# Reshaping a nanobody against an Rrf2 family regulator

The target is an Rrf2 family transcriptional regulator from a Bacteroidota bacterium. Its binding site spans short strands and the loops beside them.

Target sequence: MRLSKTSEYALRVLSFMINSDMQVFSAKYLIETLGVPDKYLRKLMTDLSKNGFIRSMQGRDGGYTFAKNANKIYISQVIEAVEGMDRYKGCIMGFGECSDDNPCSLHENYAPIKDQLINFLSTTAISELKSTNVLKF

Starting nanobody: QVQLVESGGGLVRPGGSLRLSCAASGSDSIMNLMGWYRQAPGKQRELVARIYDEGDPNYADSVKGRFTISRDNAKNAVYLQMNSLKPEDTAVYYCNALLFLDDISEYWGQGTQVTVSS

Computed backbone of the complex, before any changes:
Amino acid sequence: MRLSKTSEYALRVLSFMINSDMQVFSAKYLIETLGVPDKYLRKLMTDLSKNGFIRSMQGRDGGYTFAKNANKIYISQVIEAVEGMDRYKGCIMGFGECSDDNPCSLHENYAPIKDQLINFLSTTAISELKSTNVLKF
Amino acid sequence: QVQLVESGGGLVRPGGSLRLSCAASGSDSIMNLMGWYRQAPGKQRELVARIYDEGDPNYADSVKGRFTISRDNAKNAVYLQMNSLKPEDTAVYYCNALLFLDDISEYWGQGTQVTVSS
């Protein structure tokens, strides 16, 4: 199971911000430091701002900052903000055909695993991404 | 115009305590984030502690368990209780605040000296 590129970049950017002494981060600084493509950065920051997780500042000295403490932002909320959780709530096969090749059997075996994944994402605050070794490059 | 006014710095022996205070004047709005940074001679400024208007603090690892940040939203003020002070805590301590209105406004105090020495 792998996050979309947008969700992956969102969590990597937020992890970097959580582990930094800086409070306001420019788009240029984040792109250069993390290697996040400009297209993904601007989209994810817009989505996060619309959901009240990030505040943005305009102008030459503009940037992004957390609008609320990271211990109150959960991983599932970030994913919902940037792409939605539908990918993680659906059938393991990810197709519209649910009547073929034993879909009930796969669903019954997968549902407990899916529930554990969703529970993990919904109960883990992004402040848990604070790590001295992994997030410092 | 918003101004941050720090107080409470001084000279203290190792193991002693100090309490820093900072009040934001000139604002009708409560600061969304307030905190303390410090800068020792020849070093870069570093975060010590910060606290959101809802009372959720963050601390630098070097001060956890020794320093406690708090705020009084009615006074638009932030406080840093510094216990078990060590010589490496010697620095100029700067008050910092963010205000979220139409944009992000960031304010800095002029700094207060803390010296931990025999």
């Amino acid at each position: 199971m792998r996050l979309s590129k947008t969700s992956e970049y969102a969590l990597r950017v937020l992890s970097f911000m959580i582990n930094s002494d800086m409070q306001v981060f420019s788009a240029k600084y984040l792109i250069e430091t993390l290697g996040v493509p400009d297209k993904y950065l601007r989209k994810l920051m817009t989505d996060l701002s619309k959901n009240g997780f990030i505040r943005s500042m305009q102008g030459r000295d503009g940037g992004y900052t957390f609008a609320k403490n990271a211990n109150k932002i959960y991983i599932s909320q970030v994913i919902e903000a940037v792409e939605g959780m539908d990918r993680y709530k659906g059938c393991i096969m990810g197709f519209g055909e649910c009547s073929d090749d034993n879909p009930c059997s796969l669903h019954e075996n997968y549902a407990p695993i899916k529930d554990q994944l969703i529970n993990f994402l919904s109960t883990t605050a992004i402040s848990e991404l604070k790590s001295t070794n992994v997030l410092k490059f | 115009q918003v101004q941050l006014v720090e107080s409470g710095g001084g000279l203290v022996r190792p193991g002693g305590s100090l309490r820093l205070s900072c009040a934001a004047s000139g604002s009708d709005s409560i600061m969304n984030l307030m905190g303390w940074y410090r800068q020792a001679p020849g070093k870069q400024r570093e975060l010590v502690a910060r606290i959101y208007d809802e009372g959720d603090p963050n601390y630098a690892d070097s001060v956890k368990g020794r320093f406690t940040i708090s705020r009084d939203n009615a006074k638009n003020a932030v406080y840093l209780q510094m216990n078990s002070l060590k010589p490496e805590d010697t620095a100029v301590y700067y008050c910092n605040a963010l205000l979220f209105l139409d944009d992000i406004s960031e304010y800095w105090g002029q700094g207060t000296q803390v010296t931990v020495s025999s």

The target's strands presented R55, M57 and T65 to the nanobody's CDR3, while its loops offered K68, N69 and K72 to CDR2 and Q23 to several surrounding residues. Numbering is sequential along each chain, without an antibody scheme.

All structures and binding effects here were computed, and none was checked by experiment. Each design made replacements in the incumbent, the best nanobody so far, and was compared with it.

## L33Y and D56K

In CDR1, L33 grazed target Q23, while CDR2's D56 made a backbone hydrogen bond to target N69 and a salt bridge with K72. The pair was predicted to diminish binding sharply, and no reliable complex emerged. Lysine facing K72 may have turned attraction into repulsion.

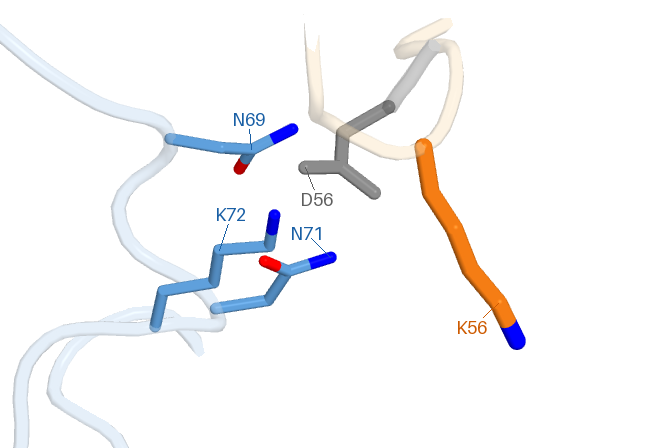
D56K overlaid on the earlier pose near target N69, N71 and K72, with the old side chain gray, the new one orange and target residues blue. In every panel, a dashed line is a polar contact in that particular model; the text follows the consensus of the predictions, so the two can differ.

## Y52R and F100H

Y52 in CDR2 rested against target K68 and N69, and F100 in CDR3 against R55, T65 and A67. This design ranked far lower, with no dependable pose. Trading aromatic surfaces for more polar groups beside basic target residues probably hurt.

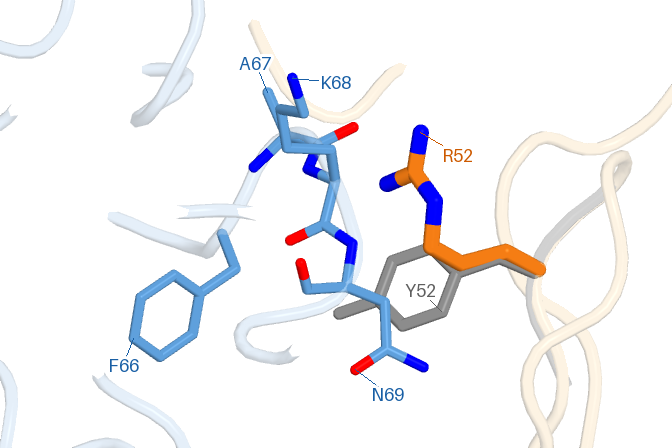
Y52R overlaid on the earlier pose beside target F66, A67, K68 and N69.

## D56E and I104L

These conservative replacements altered D56, the partner of target K72, and CDR3's I104, which lay along target R55, S56, M57 and T65. Predicted affinity was much lower, and the binder's placement was uncertain. Charge and hydrophobicity were preserved, suggesting that shape mattered at one or both positions.

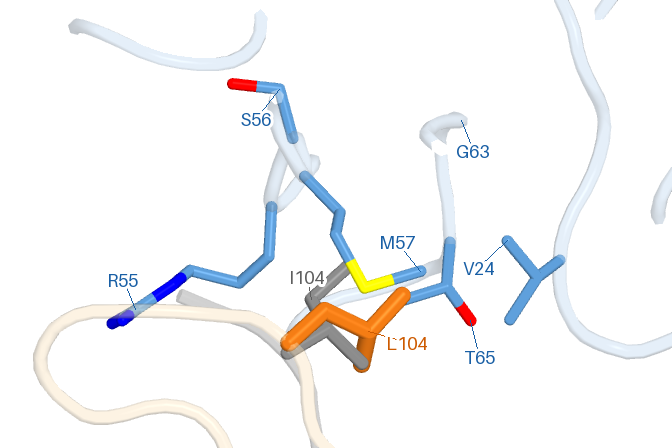
I104L overlaid on the earlier pose among target V24, R55, S56, M57, G63 and T65.

## Y52W and L101N

Y52 touched target K68 and N69, and CDR3's L101 hydrogen-bonded to R55 through its backbone. The design ranked higher and became the incumbent.

W52 extended the contact to target F66 and A67, while N101 kept the backbone bond. Framework L47 gained a backbone hydrogen bond to target D21, and D56 lost its own to N69. Tryptophan's broader ring plausibly covered the loop better, though it was not tested alone.

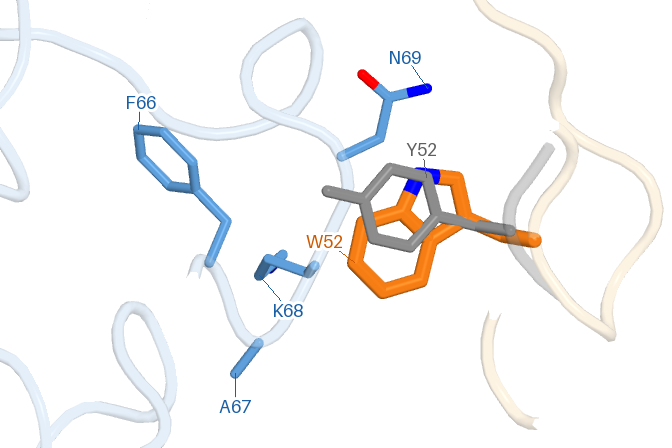
Y52W against target F66, A67, K68 and N69.

## L33T and D56S

L33 still only brushed target Q23, and D56 lay against N69 while pairing with K72. Together, the replacements were predicted to boost binding, and both were carried forward.

S56 gave up the salt bridge but hydrogen-bonded to N69. T33 stayed at the edge of Q23, which the binder's R50 now pressed against. A small hydroxyl side chain may have suited N69's amide better than aspartate did.

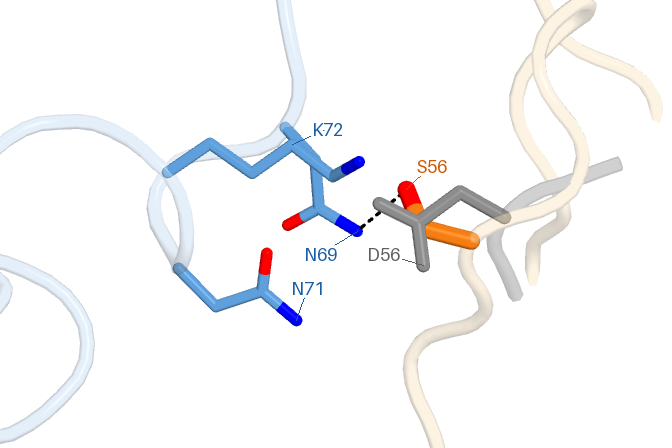
D56S near target N69, N71 and K72.

## S56L and D102S

S56 held the new hydrogen bond to target N69, whereas CDR3's D102 scarcely reached R55. Predicted affinity fell steeply, with no trustworthy pose. Leucine's side chain cannot hydrogen-bond, and removing an acid near R55 may have added to the cost.

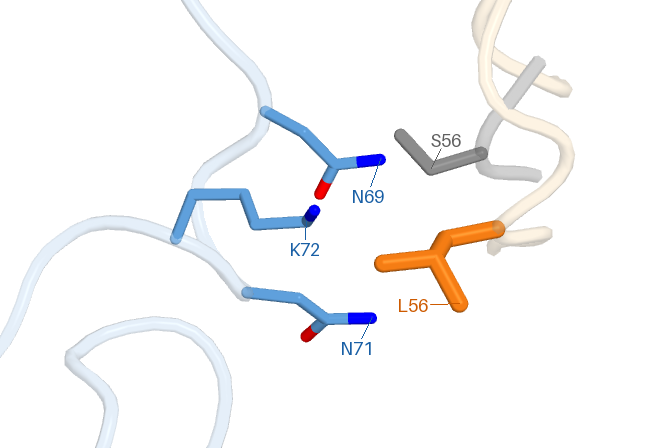
S56L beside target N69, N71 and K72.

## S56T and P57S

These replacements changed S56, bonded to target N69, and its neighbor P57, which skimmed N69 and N71. The design ranked lower. T56 kept the bond and S57 remained peripheral, so the contacts did not explain the decline. Losing proline may have loosened CDR2.

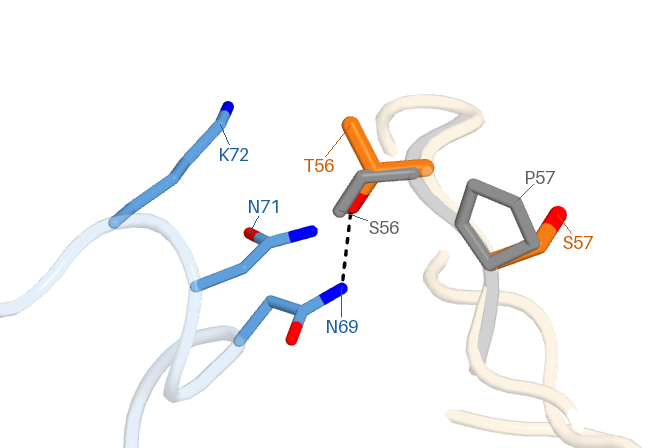
S56T and P57S beside target N69, N71 and K72.

## T33Q and W52I

T33 sat at the fringe of target Q23, and W52 covered the stretch from F66 to N69. A large drop in predicted affinity followed, without a convincing complex. Isoleucine probably could not replace the broad, flat ring.

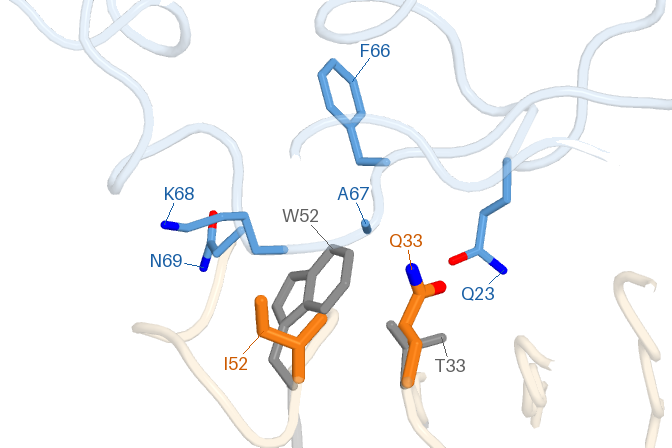
W52I and T33Q overlaid on the earlier pose with target Q23, F66, A67, K68 and N69.

## S56R and D103S

S56 bonded to target N69, and CDR3's D103 leaned on M57. The design ranked far below the incumbent and could not be placed reliably. Like lysine earlier, arginine put a long, positive side chain near target K72, a possible source of repulsion.

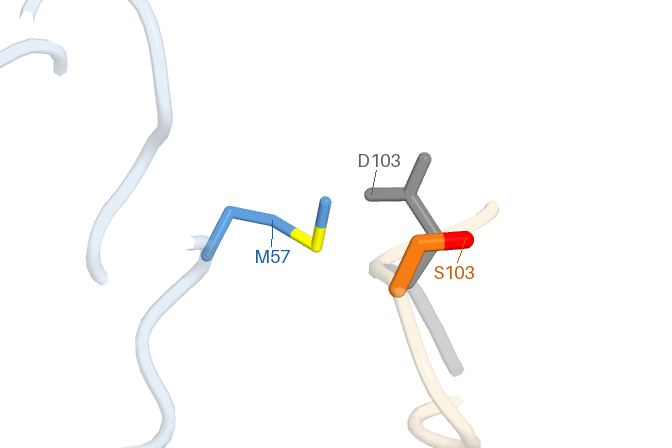
D103S overlaid on the earlier pose next to target M57.

## L98Q and F100Q

In CDR3, L98 nestled against target Q23, and F100 against R55, T65 and A67. Two glutamines were predicted to diminish binding greatly, leaving the pose unresolved. Flexible amides likely made poor substitutes for this hydrophobic surface.

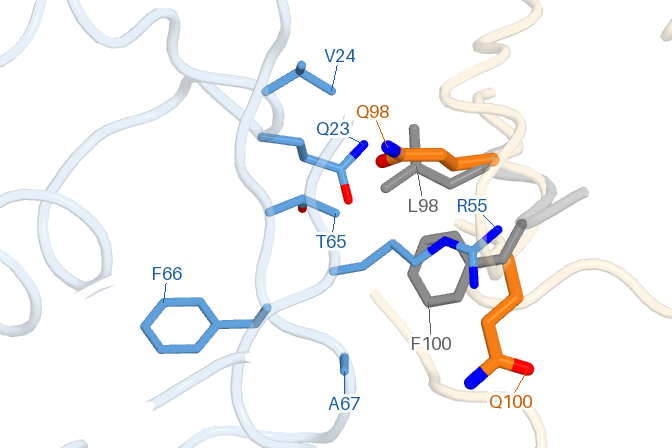
F100Q and L98Q overlaid on the earlier pose among target Q23, V24, R55, T65, F66 and A67.

## L98H and I104T

L98 touched target Q23, while I104 contacted R55, M57 and T65. Predicted affinity was far lower, and no credible arrangement emerged. Both replacements added polarity at packed positions, and either could have been responsible.

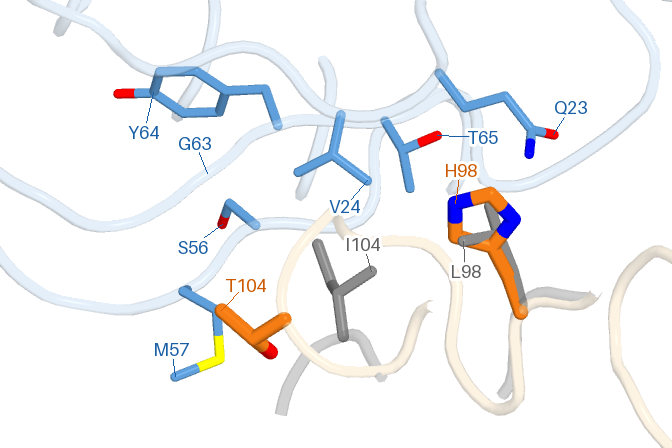
I104T and L98H overlaid on the earlier pose among target Q23, V24, S56, M57, G63, Y64 and T65.

## E54T and D102N

CDR2's E54 formed a salt bridge with target K72, and D102 lay just within reach of R55. Neutralizing both gave a much lower rank and an uncertain pose. The binder may have needed negative charge opposite these basic residues.

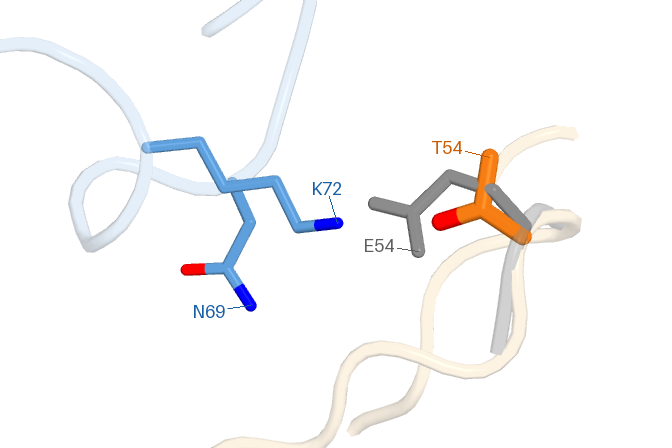
E54T overlaid on the earlier pose near target N69 and K72.

## S56F and L98D

S56 supplied a hydrogen bond to target N69, and L98 a nonpolar contact with Q23. The pair was predicted to diminish binding severely, with no dependable complex. Phenylalanine removed the hydroxyl, while aspartate risked burying a charge.

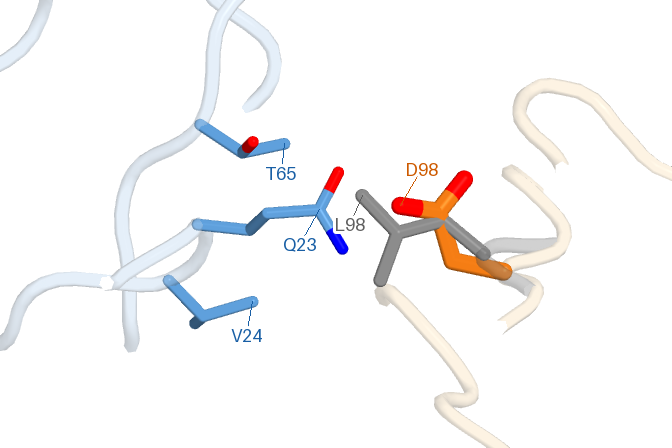
L98D overlaid on the earlier pose near target Q23, V24 and T65.

## N58Y and D103V

CDR2's N58 also hydrogen-bonded to target N69, and D103 rested on M57. This design ranked far lower, and its placement was unclear. Bulky tyrosine may have disrupted the close polar fit around N69, though valine's share was unknown.

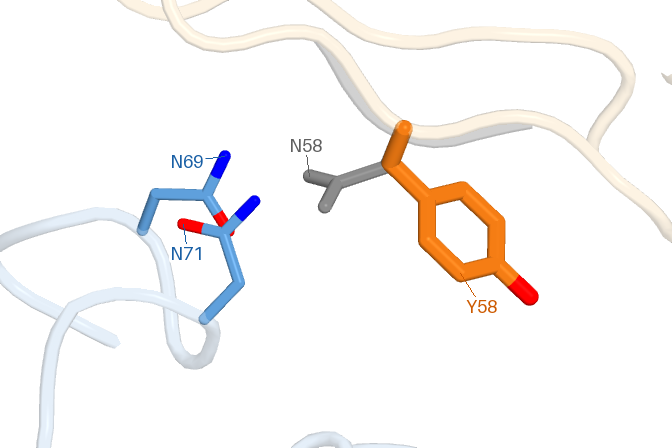
N58Y overlaid on the earlier pose beside target N69 and N71.

## I104H and S105G

I104 lay against target R55, M57 and T65, while its CDR3 neighbor S105 had no consistent contact. Predicted affinity was higher, making this the new incumbent.

H104 made no lasting contact, and G105 just brushed M57. N101 lost its backbone bond to R55 and D103 its packing against M57. However, L98 now met M57, and framework Y37 and L47 settled against target D21. Glycine's flexibility may have let CDR3 rearrange and the binder seat differently.

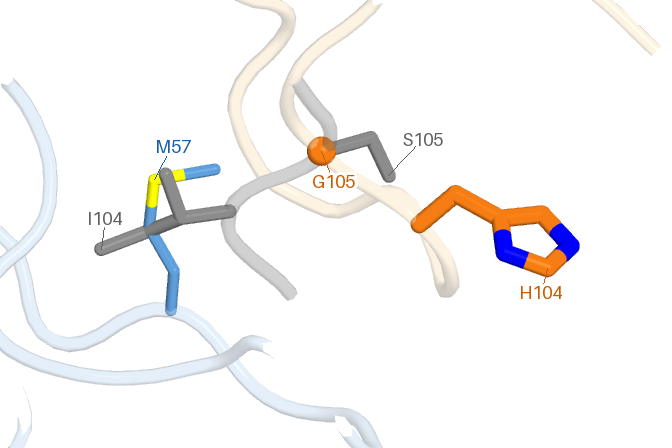
I104H and S105G near target M57, with the old binder overlaid on the new pose.

## R50Y and D103P

CDR2's R50 both hydrogen-bonded to and lay against target Q23, while D103 now skimmed Q58 and G59. The replacements were predicted to diminish binding.

Y50 kept the packing without the bond, and P103 stayed peripheral. Y37 traded its contacts with target D21 for a bond to Q23, and N58 lost its bond to N69. New backbone bonds from L47 to D21 and F100 to R55 apparently did not compensate.

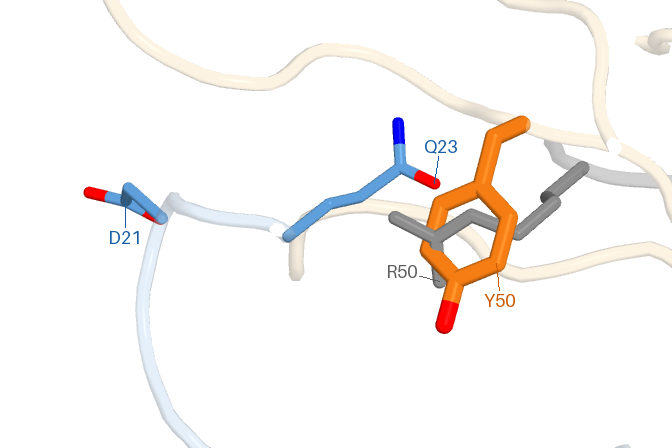
R50Y near target D21 and Q23.

## D28S and M31F

Neither CDR1 residue touched the target consistently. Predicted affinity was essentially unchanged, and the incumbent stayed. S28 and F31 also remained clear of the interface, which probably explained the tie.

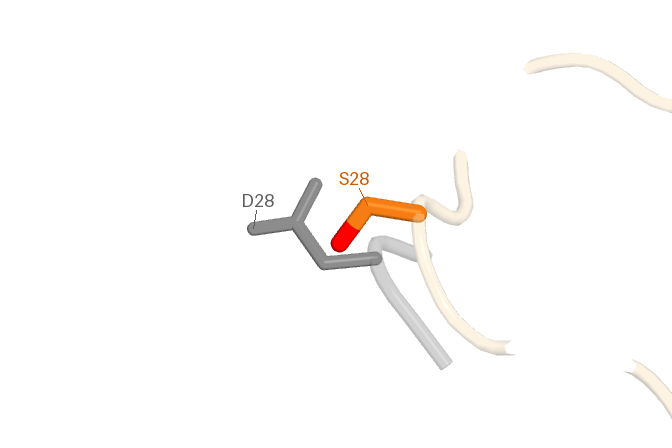
D28S, with no target residue close enough to be drawn.

## The final design and what the target wants

The best design carried L33T, Y52W, D56S, L101N, I104H and S105G. It ranked far higher than the start, with moderate confidence in its modeled interface.

Final nanobody: QVQLVESGGGLVRPGGSLRLSCAASGSDSIMNTMGWYRQAPGKQRELVARIWDEGSPNYADSVKGRFTISRDNAKNAVYLQMNSLKPEDTAVYYCNALLFNDDHGEYWGQGTQVTVSS

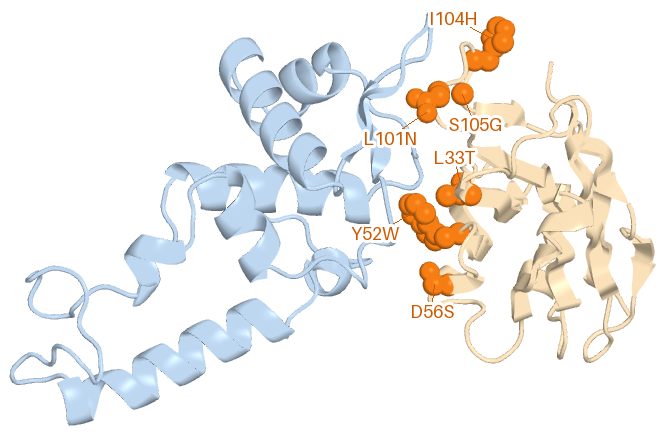
The final complex, with the target pale blue, the binder pale orange and side chains that differ from the start as orange spheres.

Because replacements came in pairs, individual preferences remained inferences. In CDR2, the predictions favored a broad aromatic, W52, over target F66 through N69, compact polar S56 and N58 bonding to N69, and acidic E54 opposite K72.

In CDR3, they favored hydrophobic L98 and F100, which together covered target R55, M57, T65 and A67, with N101 bonding to R55. H104 and G105 were favored as a pair despite little direct contact. Target Q23 drew hydrogen bonds from polar T33, R50, N96 and E106, while framework Y37 and L47 held target D21.

The predictions argued against bulky or positive side chains at binder position 56, polar ones at 98 and 100, loss of the ring at 52, and neutralizing E54 and D102 together.